Client: The target is lipoate--protein ligase from a Candidatus Heimdallarchaeota archaeon.

Target sequence: MKMKKATHRTQKGLIEVELNLENNKISALKITGDFFIYPEEALEIIEQELLNFEIEEEQLKNKIDEIYKQQQISTPGISIDDWVTVILKAVNL

Starting nanobody, numbered sequentially along the chain: QVQLQESGGGLVQAGGSLRLSCAVSGITISKYSMYWYRQAPGKQRELVAIILTSGSTDYADSAKGRFTISRDNTKNTVYLQMDNLKPEDTAVYYCNANKGLNNYWGQGTQVTVSS

Predicted starting complex, target first:
């Protein structure tokens, strides 16, 4: 299955995701774009923690919120809803 | 029984506008991700617009800047405002509601844009 790709403009940048699905779960996820994120390992953690996760707005939002809290992630101008939006866009393209 | 009923389609000249409505019963749309899709003859169904429960929105490139998705949770209705319509927008437009494994579709409404 080809990787699905989407972009989403945020208040302070542009998020790009590429993902694959298998059995309605994320089997691969790559995040790029033009934004600030701290700590430096946060993107890799998000990419890894969302593997094998089911595609649904509330579940994605709760999971990403949990990752943000556990890892003390800071992304000025990017909300958790921005992540959920771009992921769901990619899934549905 | 969950029902999604699209309305507001029809024939319009290029450059014109239409507003689609999706009236929903049997579920509370405030708890659902809501989508508009379209399908032209001989083509696969394609995403047009997304609105999340939070109100966050995004659009396929073909719709960006011309179409606006919105919702009215008190009327349990989702809208698609379509401006500056082009003949390539001709398609059956479908409303979709998703929450987890719950995935509901409307029957569609025809939009035809004449040149």
């Amino acid at each position: 299955m080809k990787m699905k790709k989407a972009t989403h403009r945020t208040q302070k940048g542009l998020i790009e995701v590429e993902l694959n699905l298998e059995n309605n779960k994320i089997s691969a996820l790559k995040i790029t774009g033009d934004f600030f994120i701290y700590p430096e390992e946060a993107l890799e953690i998000i990419e890894q923690e969302l593997l094998n996760f089911e595609i649904e707005e509330e579940q994605l939002k709760n999971k990403i919120d949990e990752i943000y809290k556990q890892q003390q992630i800071s992304t000025p101008g990017i909300s958790i809803d921005d992540w959920v939006t771009v992921i769901l866009k990619a899934v549905n393209l | 029984q969950v029902q999604l009923q699209e309305s507001g389609g029809g024939l319009v000249q290029a450059g014109g506008s239409l507003r689609l409505s999706c009236a929903v019963s049997g579920i509370t749309i405030s708890k659902y991700s809501m989508y508009w899709y379209r399908q032209a003859p001989g083509k696969q169904r394609e995403l047009v617009a997304i609105i999340l429960t939070s109100g966050s929105t995004d659009y396929a490139d073909s719709a960006k800047g011309r179409f606006t998705i919105s919702r009215d949770n008190t009327k349990n209705t989702v809208y698609l405002q379509m401006d500056n319509l082009k003949p390539e927008d001709t398609a059956v437009y479908y409303c979709n509601a998703n929450k987890g494994l719950n995935n509901y579709w409307g029957q569609g409404t025809q939009v035809t844009v004449s040149s």

Consultant: Every structure and binding outcome here is computed rather than measured.

Client: What does Y35R+I50G do to the nanobody?

Consultant: Computed binding goes down sharply. In the starting design, binder Tyr35 rests against target Asn92, and binder Ile50 against target Lys89. The mutant has no reliable placement on the target. Adding a charge and deleting a hydrophobic side chain could each spoil that packing, so neither takes the blame alone.

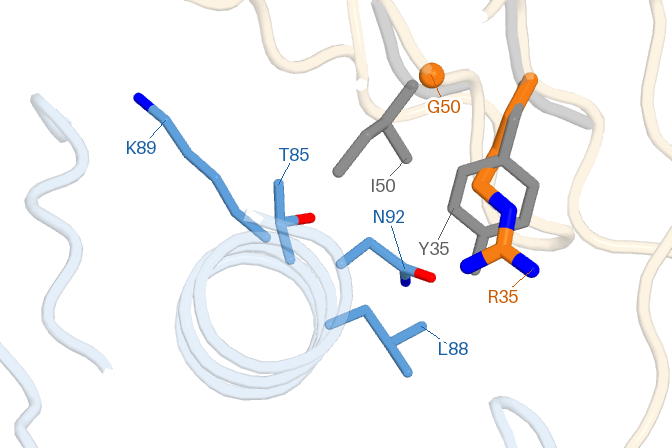
Y35R+I50G overlaid on the starting pose, with old side chains gray, new ones orange, and target Thr85, Leu88, Lys89 and Asn92 blue. The close-ups each come from a single predicted structure, whose polar contacts are dashed; only those that persist from model to model count as bonds in the text.

Client: And T53H+Y59W?

Consultant: The predicted effect is negative. Binder His53 keeps the backbone hydrogen bond to target Glu57 but trades threonine's side-chain bond there for one to target Glu58. Binder Trp59 retains the backbone bond to target Lys89, while binder Ser54 lets go of target Asp81. The new contacts apparently don't repay the losses.

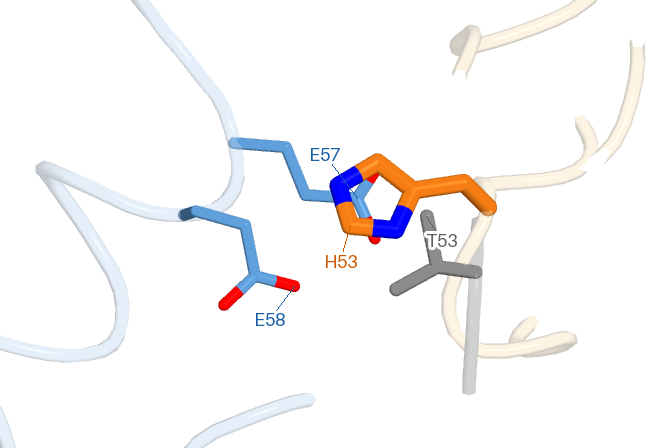
T53H beside target Glu57 and Glu58.

Client: How does Y35D fare?

Consultant: It is far less likely to bind, by the model. No dependable complex emerges. Aspartate is short and charged, and probably cannot replace the aromatic ring lying against target Asn92.

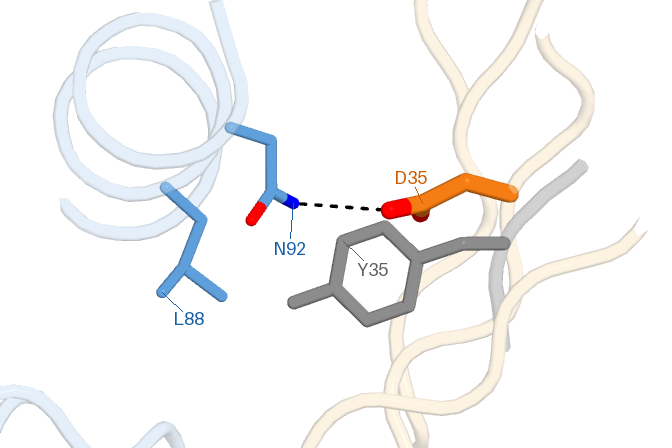
Y35D with target Leu88 and Asn92.

Client: What about I50Q+S56N?

Consultant: The modelled interface deteriorates badly. Binder Gln50 still meets target Lys89 and adds a hydrogen bond to the backbone of target Thr85. Binder Asn56 bonds to Thr85 as serine does, but binder Ser54 loses target Asp81. These contacts hardly explain so large a drop, though burying a polar amide in isoleucine's place may be costly.

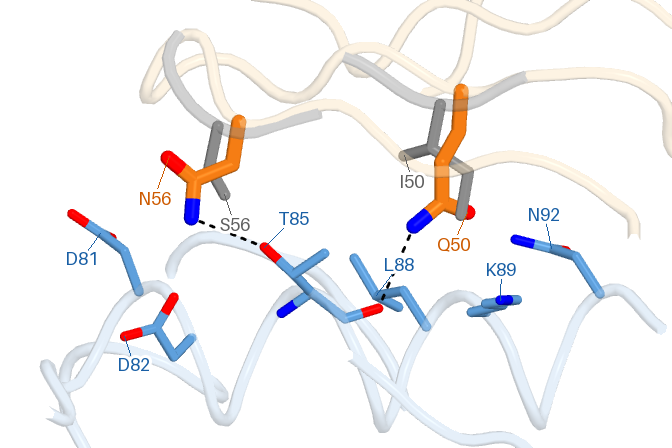
I50Q+S56N among target Asp81, Thr85, Leu88 and Lys89.

Client: What happens with S33G+L52F?

Consultant: The pair is predicted to diminish binding greatly, and the binder's position becomes uncertain. Glycine removes the binder hydroxyl that bonds to target Glu57. Phenylalanine may be too bulky where binder Leu52 fits against target Glu57, Val84 and Thr85. Either could be responsible.

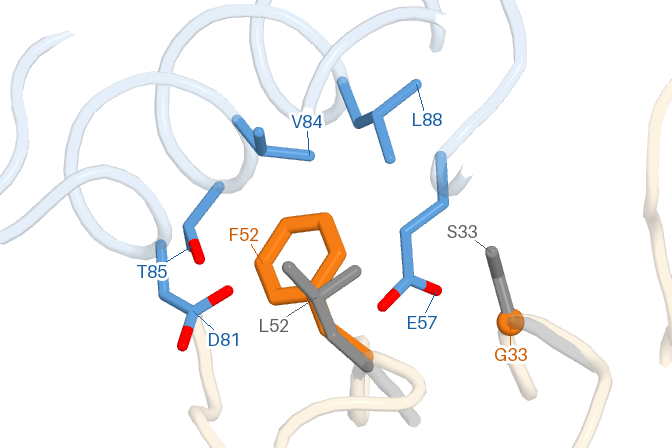
S33G+L52F overlaid on the starting pose, near target Glu57, Val84 and Thr85.

Client: And Y35R+S56D?

Consultant: Computed binding falls steeply, with no trustworthy pose. Arginine again replaces the ring against target Asn92, and aspartate replaces the serine bonded to target Thr85. Every mutant lacking binder Tyr35 so far suffers, although Asp56 may contribute here.

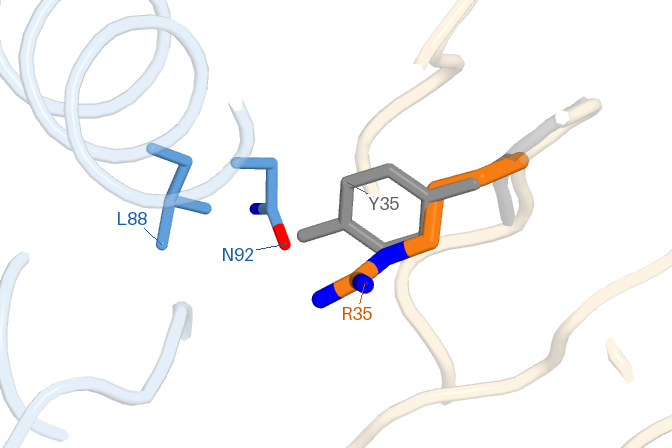
Y35R overlaid on the starting pose, by target Leu88 and Asn92.

Client: What does S54R do?

Consultant: Computed binding goes up. Binder Ser54 offers target Asp81 a hydrogen bond, whereas Arg54 forms a salt bridge with it and lies against both Asp81 and target Lys61. The charge pairing and extra packing seem to outweigh having a positive lysine nearby. This mutant replaces the starting design as the running best.

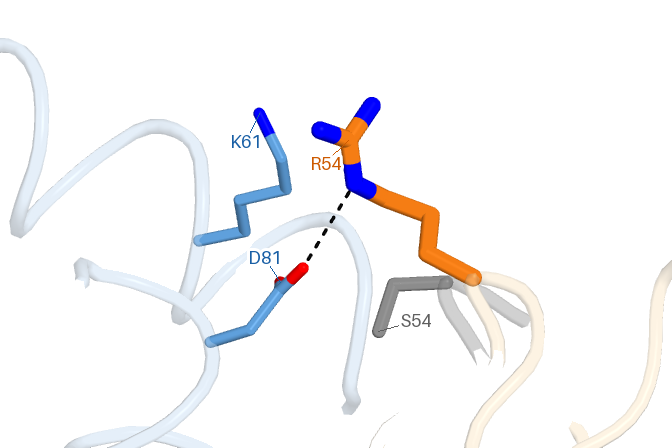
S54R with target Lys61 and Asp81.

Client: What if D58H is added?

Consultant: The predicted effect is strongly negative. Binder Asp58 hydrogen-bonds to target His8 and forms a salt bridge with target Lys89, nestling against both. With histidine, the model finds no convincing arrangement, plausibly because the negative charge is gone.

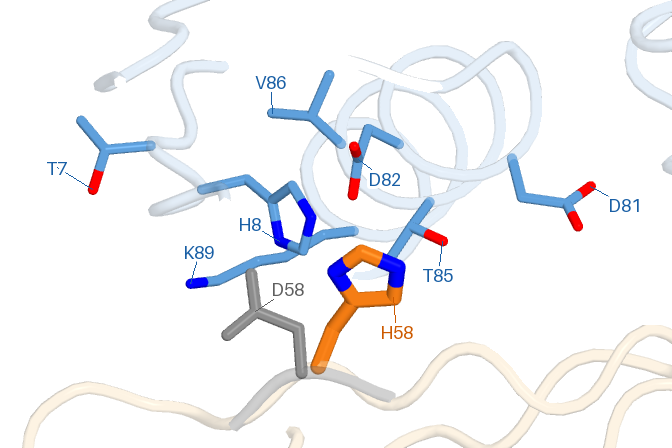
D58H overlaid on the earlier pose, near target His8, Thr85 and Lys89.

Client: How about S33H?

Consultant: By the model, this mutant is much less likely to bind. The small binder Ser33 hydrogen-bonds to target Glu57, and an imidazole ring may not fit the same space. There is no reliable structure to confirm that.

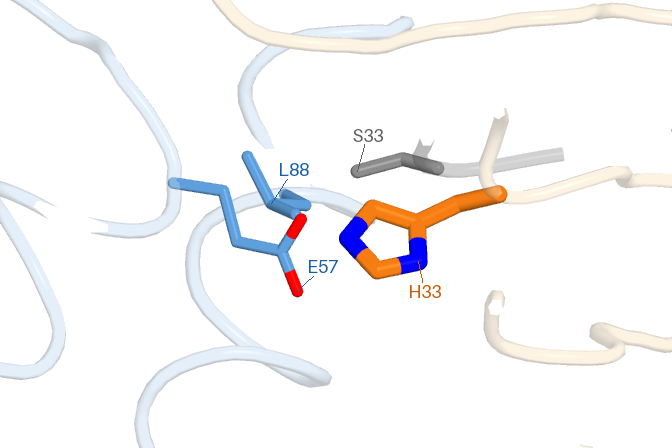
S33H near target Glu57 and Leu88.

Client: And D58E?

Consultant: The modelled interface deteriorates. The binder's glutamate keeps the hydrogen bond to target His8 and the salt bridge to target Lys89, and also touches target Thr85. Binder Lys99 gains a salt bridge with the target's own Glu58. The contacts don't explain the decline; perhaps the longer side chain is harder to hold in place.

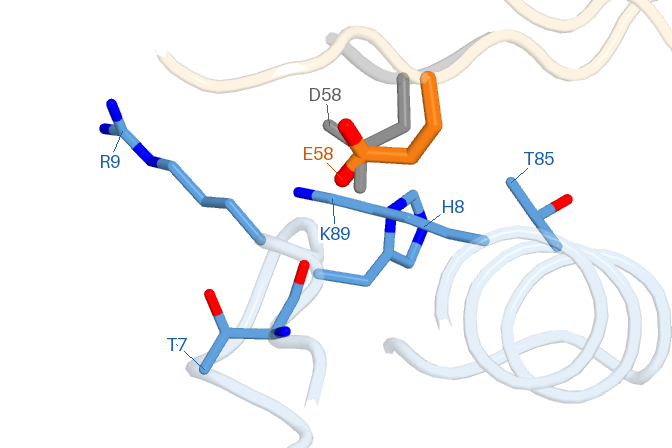
D58E beside target His8, Thr85 and Lys89.

Client: What comes of S33T+N102R?

Consultant: Together they are predicted to boost binding. Binder Thr33 preserves the hydrogen bond to target Glu57, while position 102, in CDR3, has no lasting target contact before or after. Elsewhere, binder Leu52 gains packing against target Asp81, and binder Lys99 pairs with target Glu58. The credit can't be divided, and both substitutions join S54R in the running best.

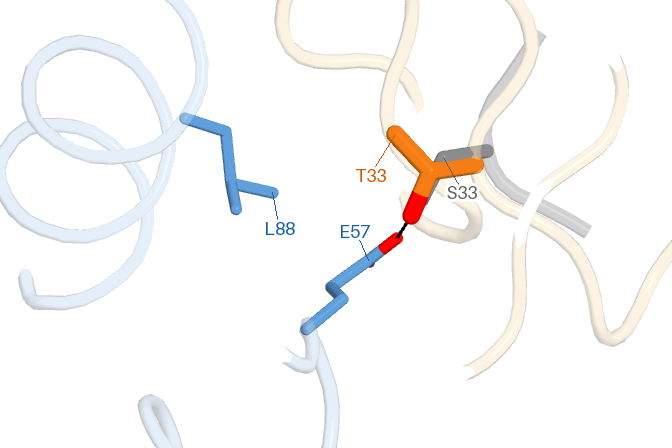
S33T with target Glu57 and Leu88.

Client: Then T33S+G100D?

Consultant: Computed binding drops a long way, leaving no settled pose. Binder Ser33 is compatible with the earlier complexes, so suspicion falls on Asp100. Binder Gly100 grazes target Ile55 and Glu56, where an acid could be crowded or repelled, though this pair doesn't isolate that effect.

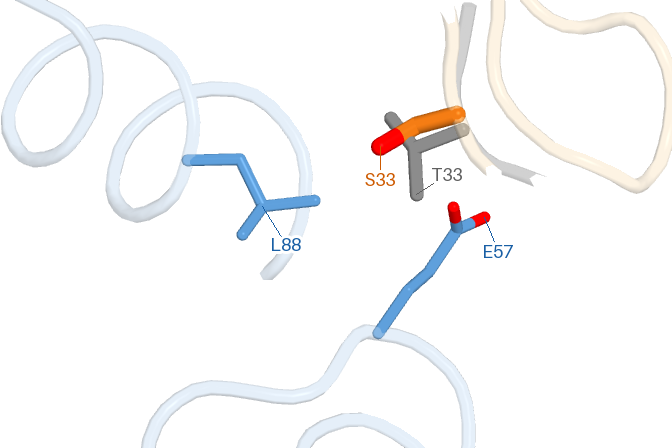
T33S near target Glu57 and Leu88.

Client: What about D58S+Y59N?

Consultant: The modelled interface deteriorates severely. Binder Ser58 hydrogen-bonds to target His8 and Lys89 but lacks aspartate's salt bridge and packing with that lysine. Binder Asn59 keeps the backbone bond to Lys89, and binder Lys99 parts from target Glu58. The result suggests that a neutral hydrogen bond cannot stand in for the charge at binder position 58.

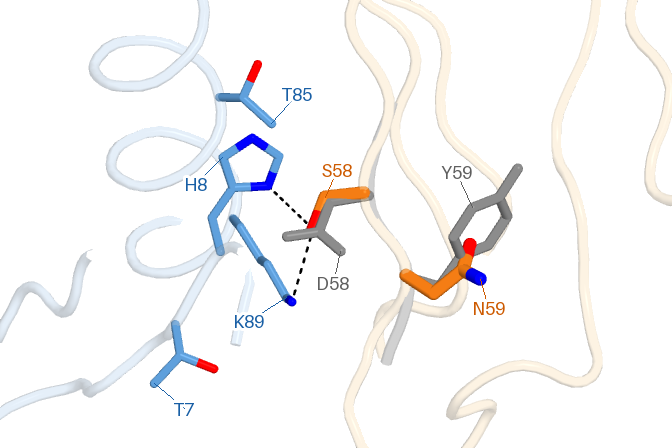
D58S+Y59N with target Thr7, His8, Thr85 and Lys89.

Client: How does N98F+G100S do?

Consultant: It is less likely to bind, by the model. Unlike the asparagine, binder Phe98 reaches target Ile55, Leu88 and Val91, and binder Ser100 bonds to target Asn24 and Glu54. However, binder Leu52 and Arg54 lose their packing against target Asp81, and binder Lys99 loses its salt bridge. New CDR3 contacts may come at the expense of the CDR2 fit.

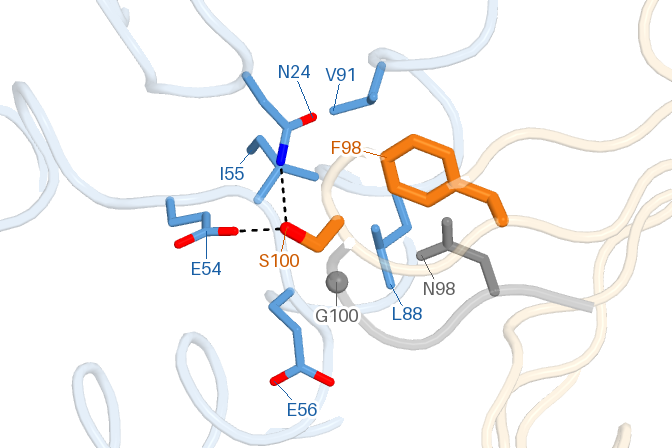
N98F+G100S among target Asn24, Glu54, Ile55, Leu88 and Val91.

Client: And I50P+G100T?

Consultant: The predicted effect is large and negative, with no credible complex. In the running best, binder Ile50 leans on target Leu88, and proline could disturb both that contact and the local backbone. Threonine might crowd the spot where binder Gly100 skims target Ile55 and Glu56.

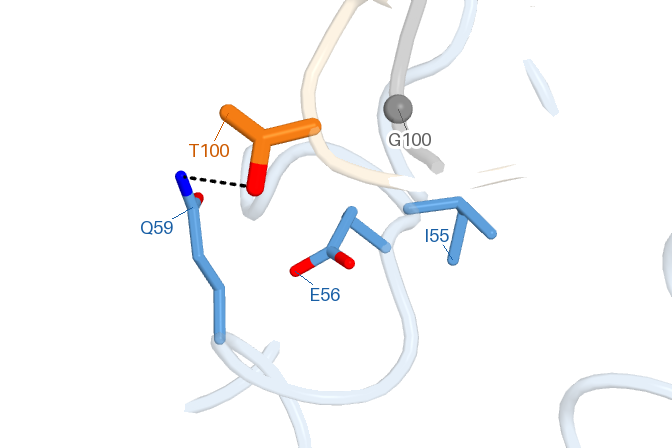
G100T beside target Ile55, Glu56 and Gln59.

Client: What does Y35Q give?

Consultant: Computed binding goes down heavily. Binder Tyr35 only brushes target Leu88 in the running best, and Gln35 gains a hydrogen bond to target Asn92. Yet binder Leu52 loses target Asp81, and binder Lys99 loses target Glu58. The ring may help shape the binding face more than its direct contacts suggest.

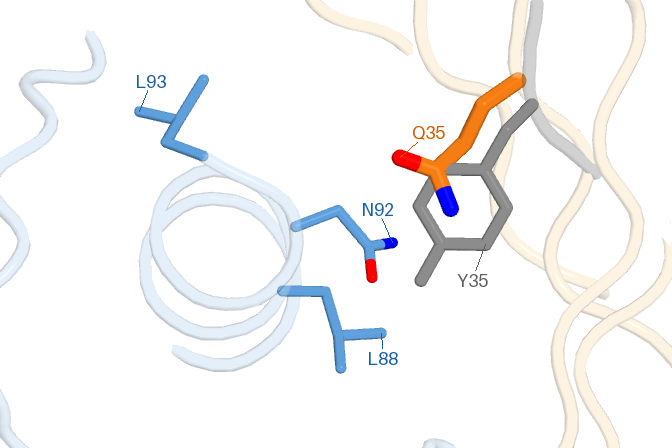
Y35Q with target Leu88, Asn92 and Leu93.

Client: What about T57Y+L101Q?

Consultant: The modelled interface improves. Binder Tyr57, like the threonine, has only glancing contact with target His8 and Thr85. Binder Gln101 gives up leucine's faint touch on target Asn24, and the salt bridge from binder Lys99 disappears. These contacts don't account for the gain or single out either substitution. Both enter the running best.

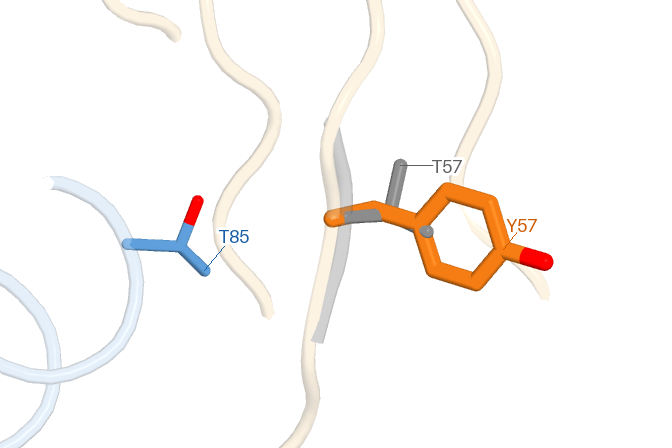
T57Y near target Thr85.

Client: And S56N on that design?

Consultant: Computed binding is essentially unchanged. Binder Asn56 keeps serine's hydrogen bond to target Thr85 and adds bonds to target Asp82 and the backbone of target Asp81. These may merely replace bonds to water, and Ser56 stays. This tolerance hints that I50Q drives the earlier I50Q+S56N loss, although the backgrounds differ.

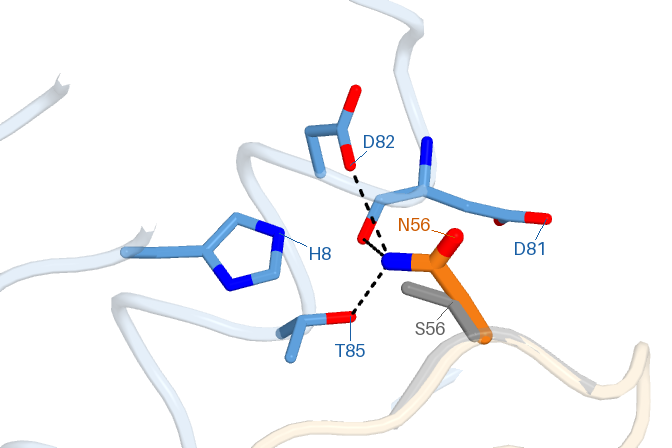
S56N among target His8, Asp81, Asp82 and Thr85.

Client: How does L52Q+K99Y turn out?

Consultant: It is predicted to diminish binding drastically, and the binder cannot be placed with confidence. Binder Leu52 sits against target Glu57, Asp81, Val84 and Thr85, whereas binder Lys99 now only grazes target Glu56. Making that central leucine polar is the likelier cause, but the pair leaves this unproven.

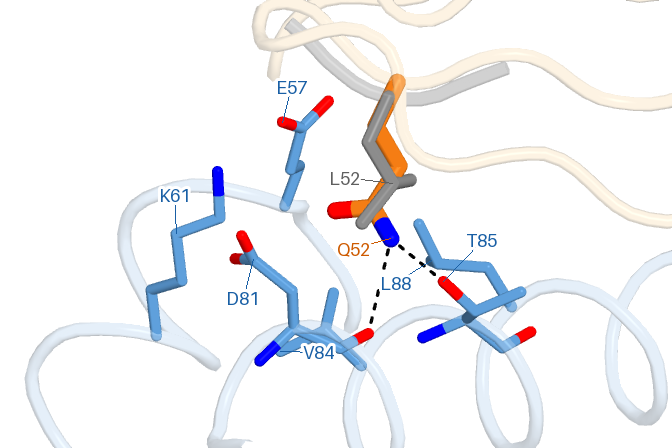
L52Q with target Glu57, Asp81, Val84 and Thr85.

Client: Which design comes out best overall?

Consultant: The one carrying S33T+S54R+T57Y+L101Q+N102R. By the model, it is far more likely to bind than the starting nanobody, and its interface is confidently predicted.

Its sequence: QVQLQESGGGLVQAGGSLRLSCAVSGITISKYTMYWYRQAPGKQRELVAIILTRGSYDYADSAKGRFTISRDNTKNTVYLQMDNLKPEDTAVYYCNANKGQRNYWGQGTQVTVSS

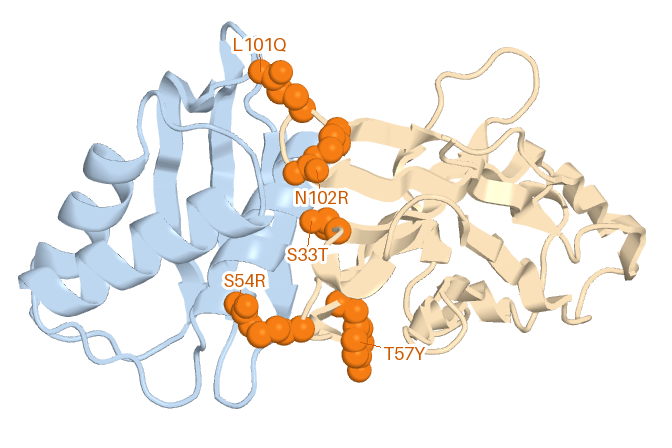
The whole final complex, with the target pale blue, the binder pale orange, and side chains that differ from the start as orange spheres.

Client: So what does this target want from a binder?

Consultant: The predictions favor an interface led by CDR2, with a salt bridge on either side: binder Arg54 to target Asp81, and binder Asp58 to target Lys89. Aspartate is preferred there even over glutamate. Between them, the aliphatic binder residues Ile50 and Leu52 cover the target helix around Val84, Thr85 and Leu88.

Small hydroxyl side chains suit binder positions 33 and 53, which bond to target Glu57, while position 56 accepts serine or asparagine opposite target Thr85. Binder Tyr35 and Tyr37 hold target Asn92, with binder Leu47 packed alongside, and the backbone of binder Tyr59 bonds to target Lys89. Positions 37 and 47 are never varied, so their preferences remain open.

The predictions argue against replacing binder Tyr35 with charged or polar residues, neutralizing Asp58, or putting histidine at 33. Less certainly, since the evidence comes from paired substitutions, they favor keeping Ile50, Leu52 and Gly100. Extra contacts alone are a poor guide, because several mutants add them without raising computed binding.